# Varying a nanobody against a DUF3224 protein

The target was a DUF3224 domain-containing protein from Alteromonadales: MTATGTFEVDLSPQKDEAAPVGRMLIDKTYQGDLVGKGIGQMISKRTDNGVAVYFAIEEFEGTLQGKSGTFTLLHNGKMSAEVQSLDITILEGSASGELTGLTGAMRIIQQDGKHSYELDFEL

The starting binder was this nanobody: QWQLVESGGGLVQAGGSLRLSCTASGFTFSNYEMGWYRQTAGNEREWVAFIHLKGKTYYADSVKGRFTISRDNAKNTVYLQMNSLKPEDTAVYYCAANDGASMGFSWGQGTPVTVSS

Modelled complex:
């Protein structure tokens, strides 16, 4: 099954002067087949030649195609001059409520200043 | 809706200089990493320079020592100062905002730069 829609996103840097890596709070508002909020924490690292990695845990709360619950998204991203990749998966066993047993993966499309998602899922 | 608008491109002789600007809206500019990319016809976009939200800069080897990226958070603007330009720097230059949460870029429409020999 495929769920689609858009989201608004804001990132807030966390003060963390002792940490060896960057830290950001992710604040998302989902619209479309997902309706609700995603709150996440991201860590990242950049090398001097421009390679960056990003990892996040995002907690969703809301509805998926009218079914209520929560679930966890795991983000694993890499950027370089040659490669831009982002794997976003639902943590197995994380879903609650009407979404219990939910599995899947999300793709994000950024175009014309909009953030769109496509969630391929099984329930 | 995120918007990025590039300006400052044009025609310049080899050895010359240009300064590109990119003005942003629709997001909290000071919280985002910004970058410049360039593209020639028939090729993928090539990374040029990157500036962290705290100001650390990163450059592709092909432009190190010639190009300088900077930002002005009060004006929501990122700059690319391009010195000692070569014909191989000819491309359309794109400003990008990196939103690590989606690992994508919001892109501007680009500003063309032509370096004549």
């Amino acid at each position: 099954m495929t769920a689609t829609g858009t989201f608004e996103v804001d990132l807030s840097p966390q003060k963390d002067e002792a940490a060896p890596v960057g830290r950001m709070l992710i604040d998302k508002t989902y619209q479309g087949d997902l309706v609700g909020k995603g709150i996440g924490q991201m860590i990242s690292k950049r090398t001097d030649n421009g390679v960056a990695v990003y990892f996040a845990i995002e907690e969703f709360e809301g509805t998926l195609q009218g079914k209520s619950g929560t679930f966890t998204l795991l983000h694993n991203g890499k950027m370089s001059a040659e490669v831009q990749s982002l794997d976003i998966t639902i943590l197995e066993g994380s879903a609650s409520g009407e979404l219990t047993g939910l599995t899947g993966a999300m793709r994000i499309i950024q175009q014309d200043g909009k953030h769109s998602y496509e969630l391929d899922f099984e329930l | 809706q995120w918007q990025l608008v590039e300006s400052g491109g044009g025609l310049v002789q080899a050895g010359g200089s240009l300064r590109l600007s990119c003005t942003a809206s629709g997001f909290t500019f000071s919280n985002y990493e910004m970058g410049w990319y360039r593209q020639t016809a028939g090729n993928e976009r090539e990374w040029v320079a990157f500036i962290h939200l705290k100001g650390k800069t990163y450059y592709a080897d092909s432009v190190k020592g010639r190009f300088t990226i900077s930002r002005d958070n009060a004006k929501n603007t990122v700059y690319l100062q391009m010195n000692s330009l070569k014909p191989e720097d000819t491309a359309v230059y794109y400003c990008a905002a990196n939103d690590g949460a989606s690992m994508g870029f919001s892109w501007g429409q680009g500003t063309p730069v032509t370096v004549s020999s």

The site lay mostly on the target's strands. The binder's CDR1 loop met target Leu11 and Pro13, CDR2 reached target Arg46 to Asp48, and CDR3 covered target Tyr54, Met79, Leu86, Ile108 and Gln110. Numbering is sequential along each chain and follows no antibody scheme. All structures and outcomes were computed, and none was tested experimentally.

## Mutant 1

Asn31 to Gly was flagged as probably far looser than the running best, the starting design. Asn31 had hydrogen-bonded to the backbone of target Leu11 and rested against target Pro13. The mutant could not be placed reliably, so lost contacts and a floppier loop were only possible explanations.

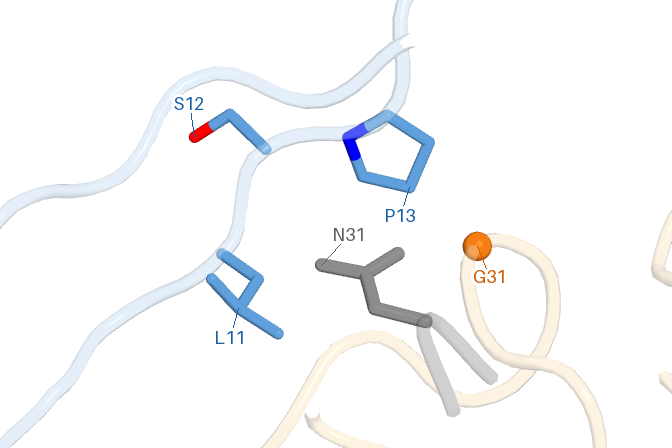
Asn31 to Gly, with the old side chain gray, the new residue orange, and target Leu11, Ser12 and Pro13 blue. In every panel, a dashed line is a polar contact in that particular model; a bond that most other predictions lack is treated as absent in the text.

## Mutant 2

Tyr58 to Leu, Ser102 to Pro and Met103 to Tyr amounted to a predicted setback. Tyr58 had covered target Arg46 to Asp48, Ser102 had hydrogen-bonded to target Gln110, and Met103 had nestled among target Tyr54, Met79 and Leu86. No dependable structure emerged to show which change mattered.

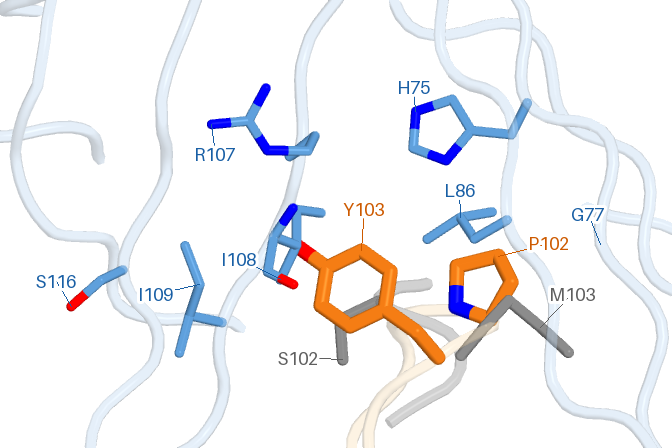
Met103 to Tyr and Ser102 to Pro, laid onto the earlier pose, near target Gly77, Leu86 and Ile108.

## Mutant 3

In the models, Tyr32 to Met, Ser102 to Ile and Met103 to His appeared to compromise binding severely. Tyr32, in CDR1, had hydrogen-bonded to the backbone of target Leu11. In CDR3, isoleucine removed a hydroxyl and histidine brought polarity to a largely hydrophobic contact, but the mutant's placement was too uncertain to assign blame.

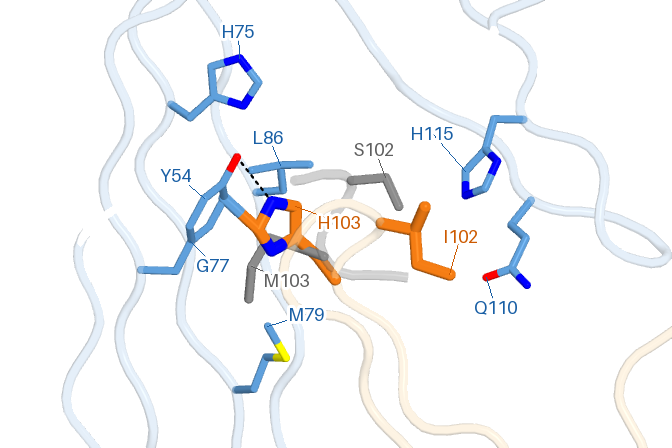
Met103 to His and Ser102 to Ile near target Tyr54, Met79, Leu86 and Gln110.

## Mutant 4

Thr28 to Arg was predicted to be about level with the running best and was not kept. Threonine in CDR1 had only grazed target Asp10, whereas arginine formed a salt bridge with it and a hydrogen bond to target Ser12. Binder Trp2 stopped packing against target Gly113. The new polar bonds may barely have repaid the cost of shedding water.

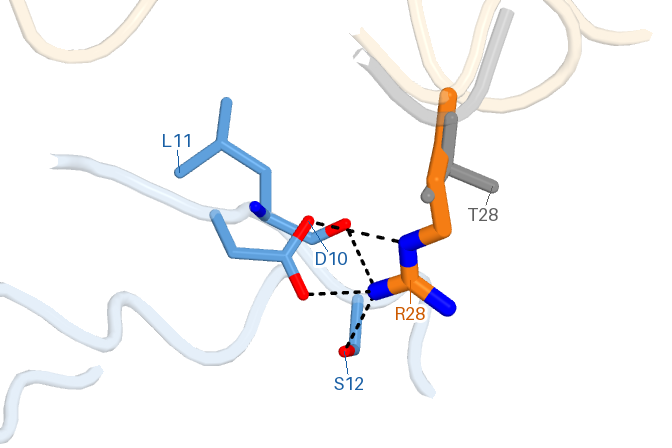
Thr28 to Arg beside target Asp10, Leu11 and Ser12.

## Mutant 5

Asn98 to Leu was a predicted improvement and became the running best. This CDR3 position traded a hydrogen bond to target Tyr54 for packing against that ring and target Met79, suggesting that the patch preferred a nonpolar partner. At the binder's N-terminus, Gln1 lost contacts, and the backbone hydrogen bond of Trp2 moved from target Gly113 to Asp112.

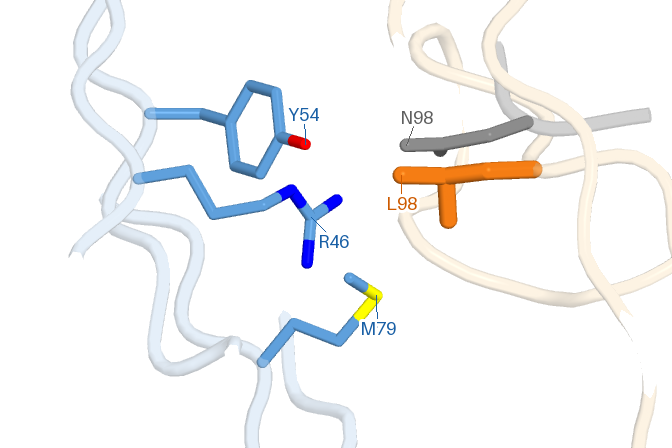
Asn98 to Leu beside target Arg46, Tyr54 and Met79.

## Mutant 6

As computed, Phe50 to Asn, Gly100 to Leu and Gly104 to Thr appeared to boost binding, and all were carried forward. The CDR3 glycines had offered little contact. Now Leu100 lay against target Met24, Met42 and Tyr54, and Thr104 hydrogen-bonded to target Gln110. In CDR2, Asn50 kept the contact with target Arg46 but gave up target Met79.

Elsewhere, binder Tyr37 and Lys54 reached target Ala81 and Pro13, respectively, while binder Glu44 approached the like charge of target Glu82. Covering the methionine-rich surface plausibly helped, although no mutation was tested alone.

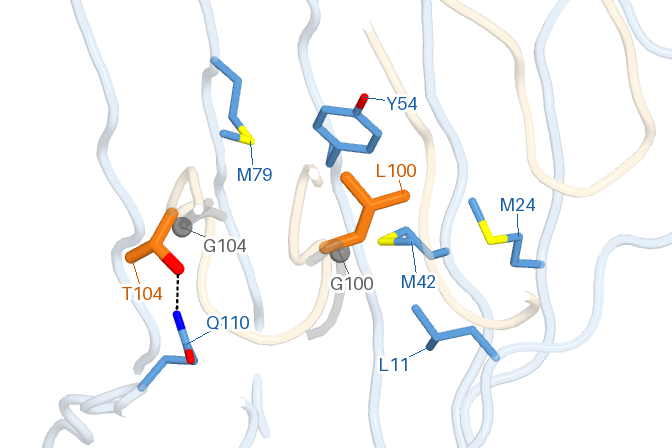
Gly100 to Leu and Gly104 to Thr near target Met24, Met42, Tyr54 and Gln110.

## Mutant 7

His52 to Gln was flagged as probably tighter in the models and became the running best. Histidine in CDR2 had touched target Pro13 and Met24, whereas glutamine found no lasting partner. The contacts did not explain the gain.

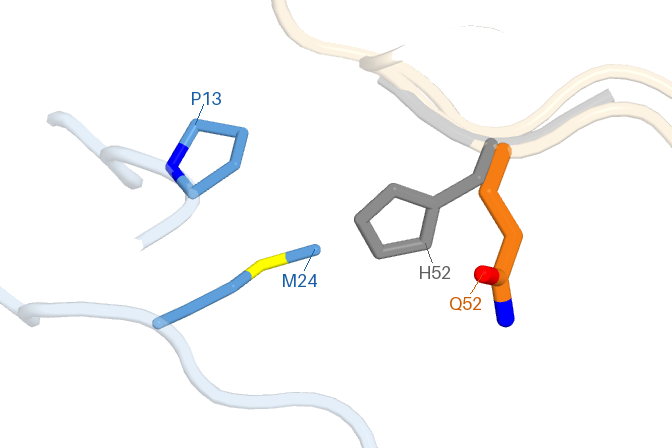
His52 to Gln near target Pro13 and Met24.

## Mutant 8

Leu53 to Arg, Leu100 to Asp and Met103 to Pro brought a large predicted setback. Leu53, in CDR2, had leaned on target Pro13 and Met24, and Leu100 on target Met24, Met42 and Tyr54. Charges would suit these surfaces poorly, and proline could hardly match the reach of Met103. With no reliable complex, these reasons remained conjecture.

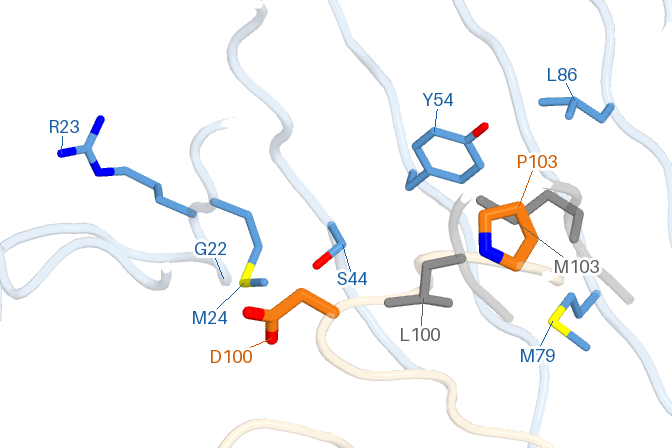
Met103 to Pro and Leu100 to Asp near target Met24, Tyr54, Met79 and Leu86.

## Mutant 9

By prediction, Asn31 to Arg, Asp99 to Thr and Met103 to Leu appeared to weaken binding greatly. Asn31 by now only brushed the target, but Asp99 in CDR3 hydrogen-bonded to target His115. Losing that carboxylate, or putting a branched chain at binder position 103, may have hurt; the mutant's pose was too doubtful to tell.

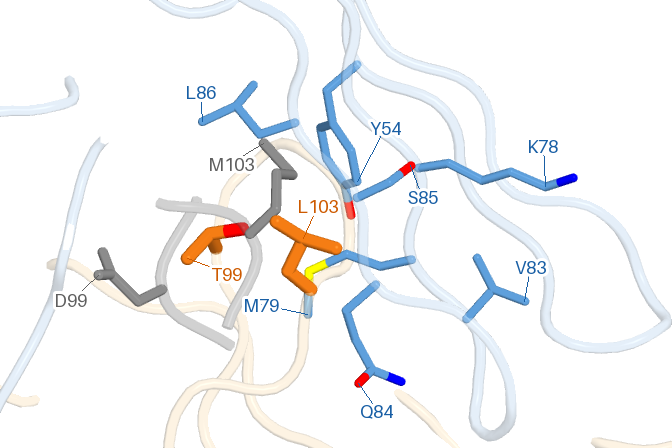
Met103 to Leu and Asp99 to Thr, laid onto the earlier pose, near target Tyr54, Met79 and Leu86.

## Mutant 10

The mutant with Leu53 to Tyr, Leu100 to Asp and Ala101 to Lys was predicted to be far looser than the running best. Tyr53 kept leucine's partners, Asp100 lost target Met24, and Lys101 added target Leu11 to alanine's contacts with target Val9 and His115. Binder Glu33 lost its hydrogen bond to target Tyr54. Placing charges against nonpolar side chains was a likely cost.

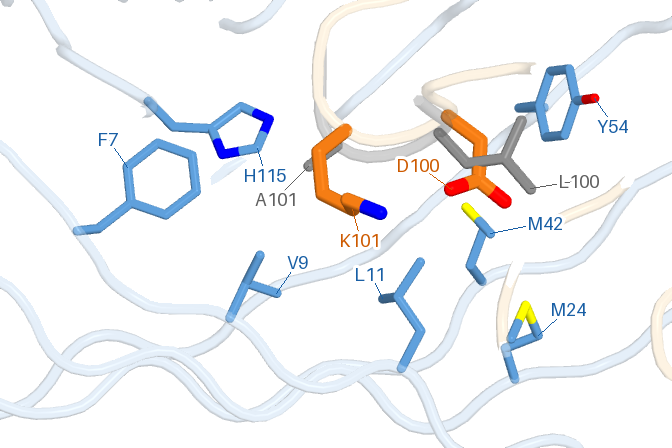
Ala101 to Lys and Leu100 to Asp near target Val9, Leu11, Met24, Met42 and Tyr54.

## Mutant 11

Thr104 to Phe was a predicted setback. The ring rested against target Gln110 but could not replace threonine's hydrogen bond to it. Binder Met103 also lost target Met79, and binder Phe105 lost target Ser80. Extra packing by binder Leu98 and Leu100 apparently did not compensate.

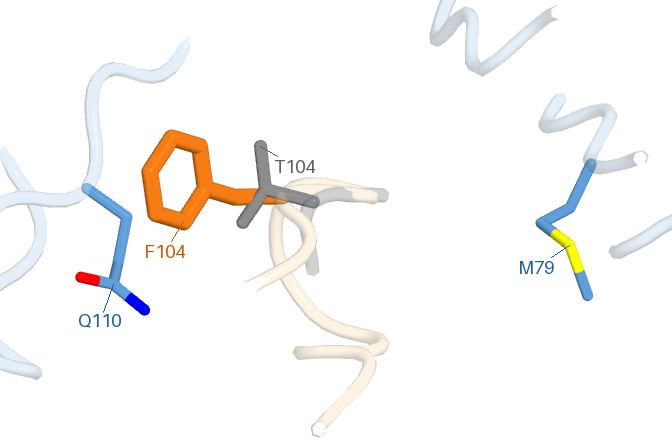
Thr104 to Phe beside target Met79 and Gln110.

## Mutant 12

In the models, Leu100 to Phe, Ala101 to Ile and Phe105 to Tyr appeared to compromise binding. Ile101 additionally reached target Phe7, Leu11 and Ile108, and Tyr105 gained a hydrogen bond to the backbone of target Ser80. Phe100, however, left target Met24 and Met42 for Met79. That shift may have outweighed the added contacts.

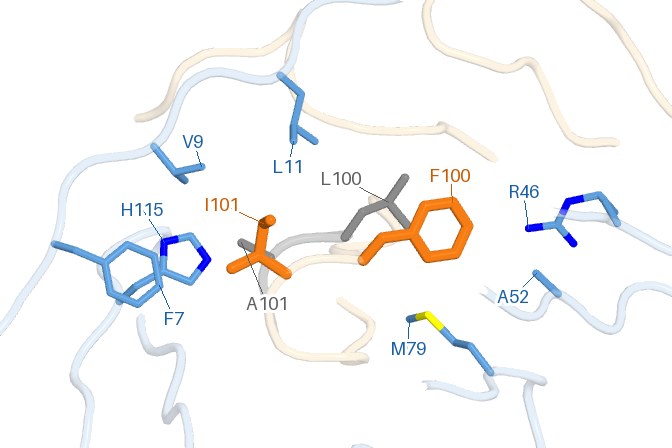
Ala101 to Ile and Leu100 to Phe near target Phe7, Val9, Leu11 and Met79.

## Mutant 13

Tyr32 to Ser was flagged in prediction as probably looser than the running best. Tyrosine had only skimmed target Gly113, and serine made no persistent contact. Binder Phe105 lost target Ser80, while binder Glu33 and Leu98 gained packing against target Tyr54. These mixed changes gave no clear explanation.

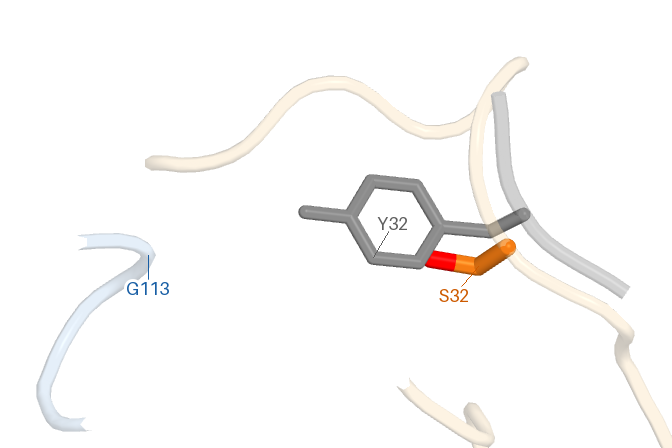
Tyr32 to Ser near target Gly113.

## Mutant 14

Leu100 to Met, Ser102 to Asn and Ser106 to Ile added up to a computed setback. Met100 and Asn102 kept their predecessors' partners and added target Leu11 and Gln110, respectively, while binder position 106 stayed marginal. Binder Glu33 again lost its hydrogen bond to target Tyr54, a possible cost traceable to no single mutation.

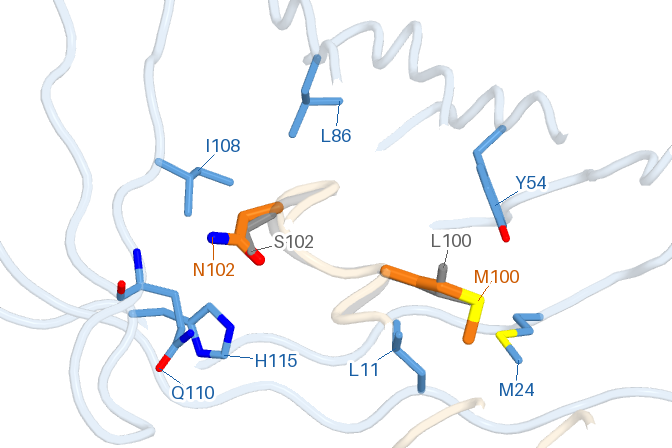
Leu100 to Met and Ser102 to Asn near target Leu11, Met24, Tyr54, Ile108 and Gln110.

## Mutant 15

As modelled, Tyr32 to Leu appeared to weaken binding. Leucine lost the glancing contact with target Gly113. Despite gains elsewhere, binder Ser102 and Met103 parted from target Ile108 and Ser85, respectively. Since neither serine nor leucine served, the aromatic ring may have supported the binder's own loops.

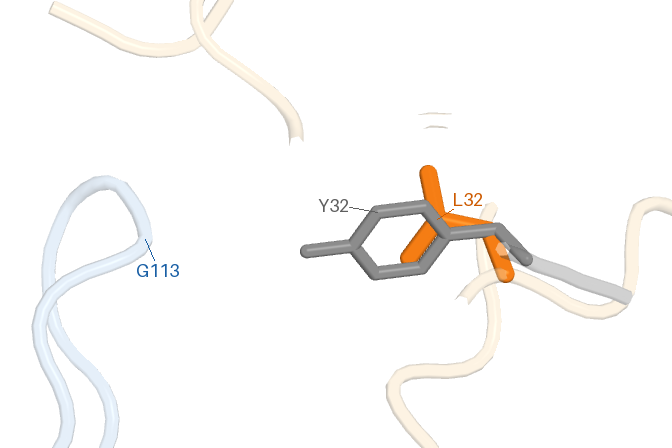
Tyr32 to Leu near target Gly113.

## Mutant 16

Ser102 to Arg was a large predicted setback. Serine had touched target Ile108, whereas arginine stretched along target Ile108, Ile109 and Gln110, and binder Thr104 lost its hydrogen bond to that glutamine. The long, charged side chain probably crowded a space suited to a small one.

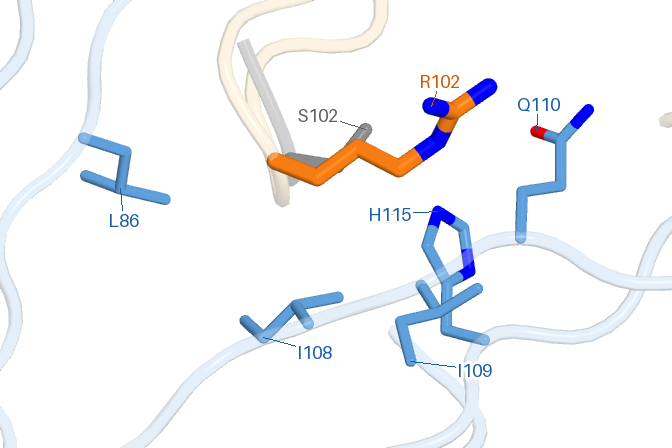
Ser102 to Arg beside target Ile108, Ile109 and Gln110.

## Mutant 17

The mutant with Leu53 to Arg, Tyr58 to Leu and Met103 to Tyr was predicted to be far looser than the running best. Arg53 exchanged target Met24 for a hydrogen bond to the backbone of target Leu11, Leu58 still met target Arg46, and Tyr103 gained target Met42 but lost target Ser85. Binder Ser102 lost target Ile108, and binder Thr104 its bond to target Gln110. The bulky Tyr103 may have displaced these neighbours, though its effect was not isolated.

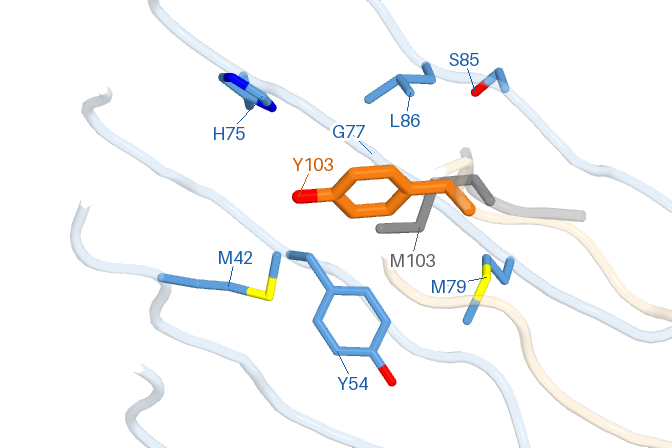
Met103 to Tyr among target Met42, Tyr54, Gly77, Met79 and Leu86.

## What the target wanted

The overall best was mutant 7, predicted to bind far better than the start. It carried Phe50 to Asn, His52 to Gln, Asn98 to Leu, Gly100 to Leu and Gly104 to Thr.

Its sequence was: QWQLVESGGGLVQAGGSLRLSCTASGFTFSNYEMGWYRQTAGNEREWVANIQLKGKTYYADSVKGRFTISRDNAKNTVYLQMNSLKPEDTAVYYCAALDLASMTFSWGQGTPVTVSS

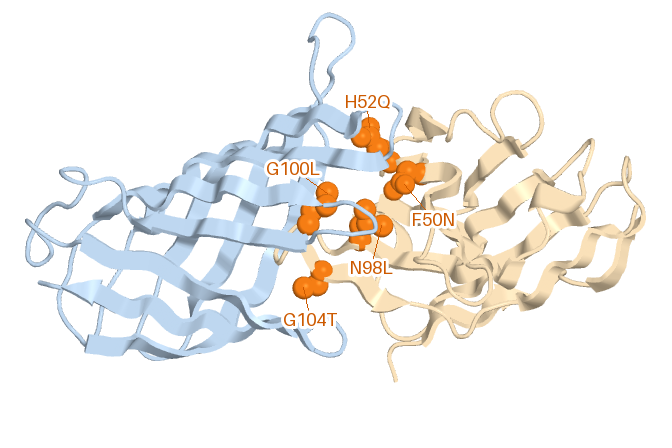
The final complex, with the target pale blue, the binder pale orange and the side chains that differ from the start as orange spheres.

The predictions favored a CDR3 that laid nonpolar side chains across the target's strands: Leu98 and Phe105 by target Met79, Leu100 on target Met24, Met42 and Tyr54, and Met103 among target Tyr54, Met79 and Leu86. Of these, only Leu98 was tested alone. Every replacement of Leu100 or Met103 fared worse, but always alongside other mutations.

Around this core, the favored binder had small or polar residues: Ala101 by target Val9, Ser102 by target Ile108, Thr104 bonded to target Gln110, and Asp99 to target His115. Binder Glu33, never varied, engaged target Arg46 and Tyr54. The models also preferred binder Tyr32 and Gln52, despite their scant contact.

The predictions disfavored glycine at binder position 31, bulk at 102 or 104 and, less certainly, charge at 53, 100 or 101. They favored side chains that matched the local size and polarity of the site over those that merely touched more of it.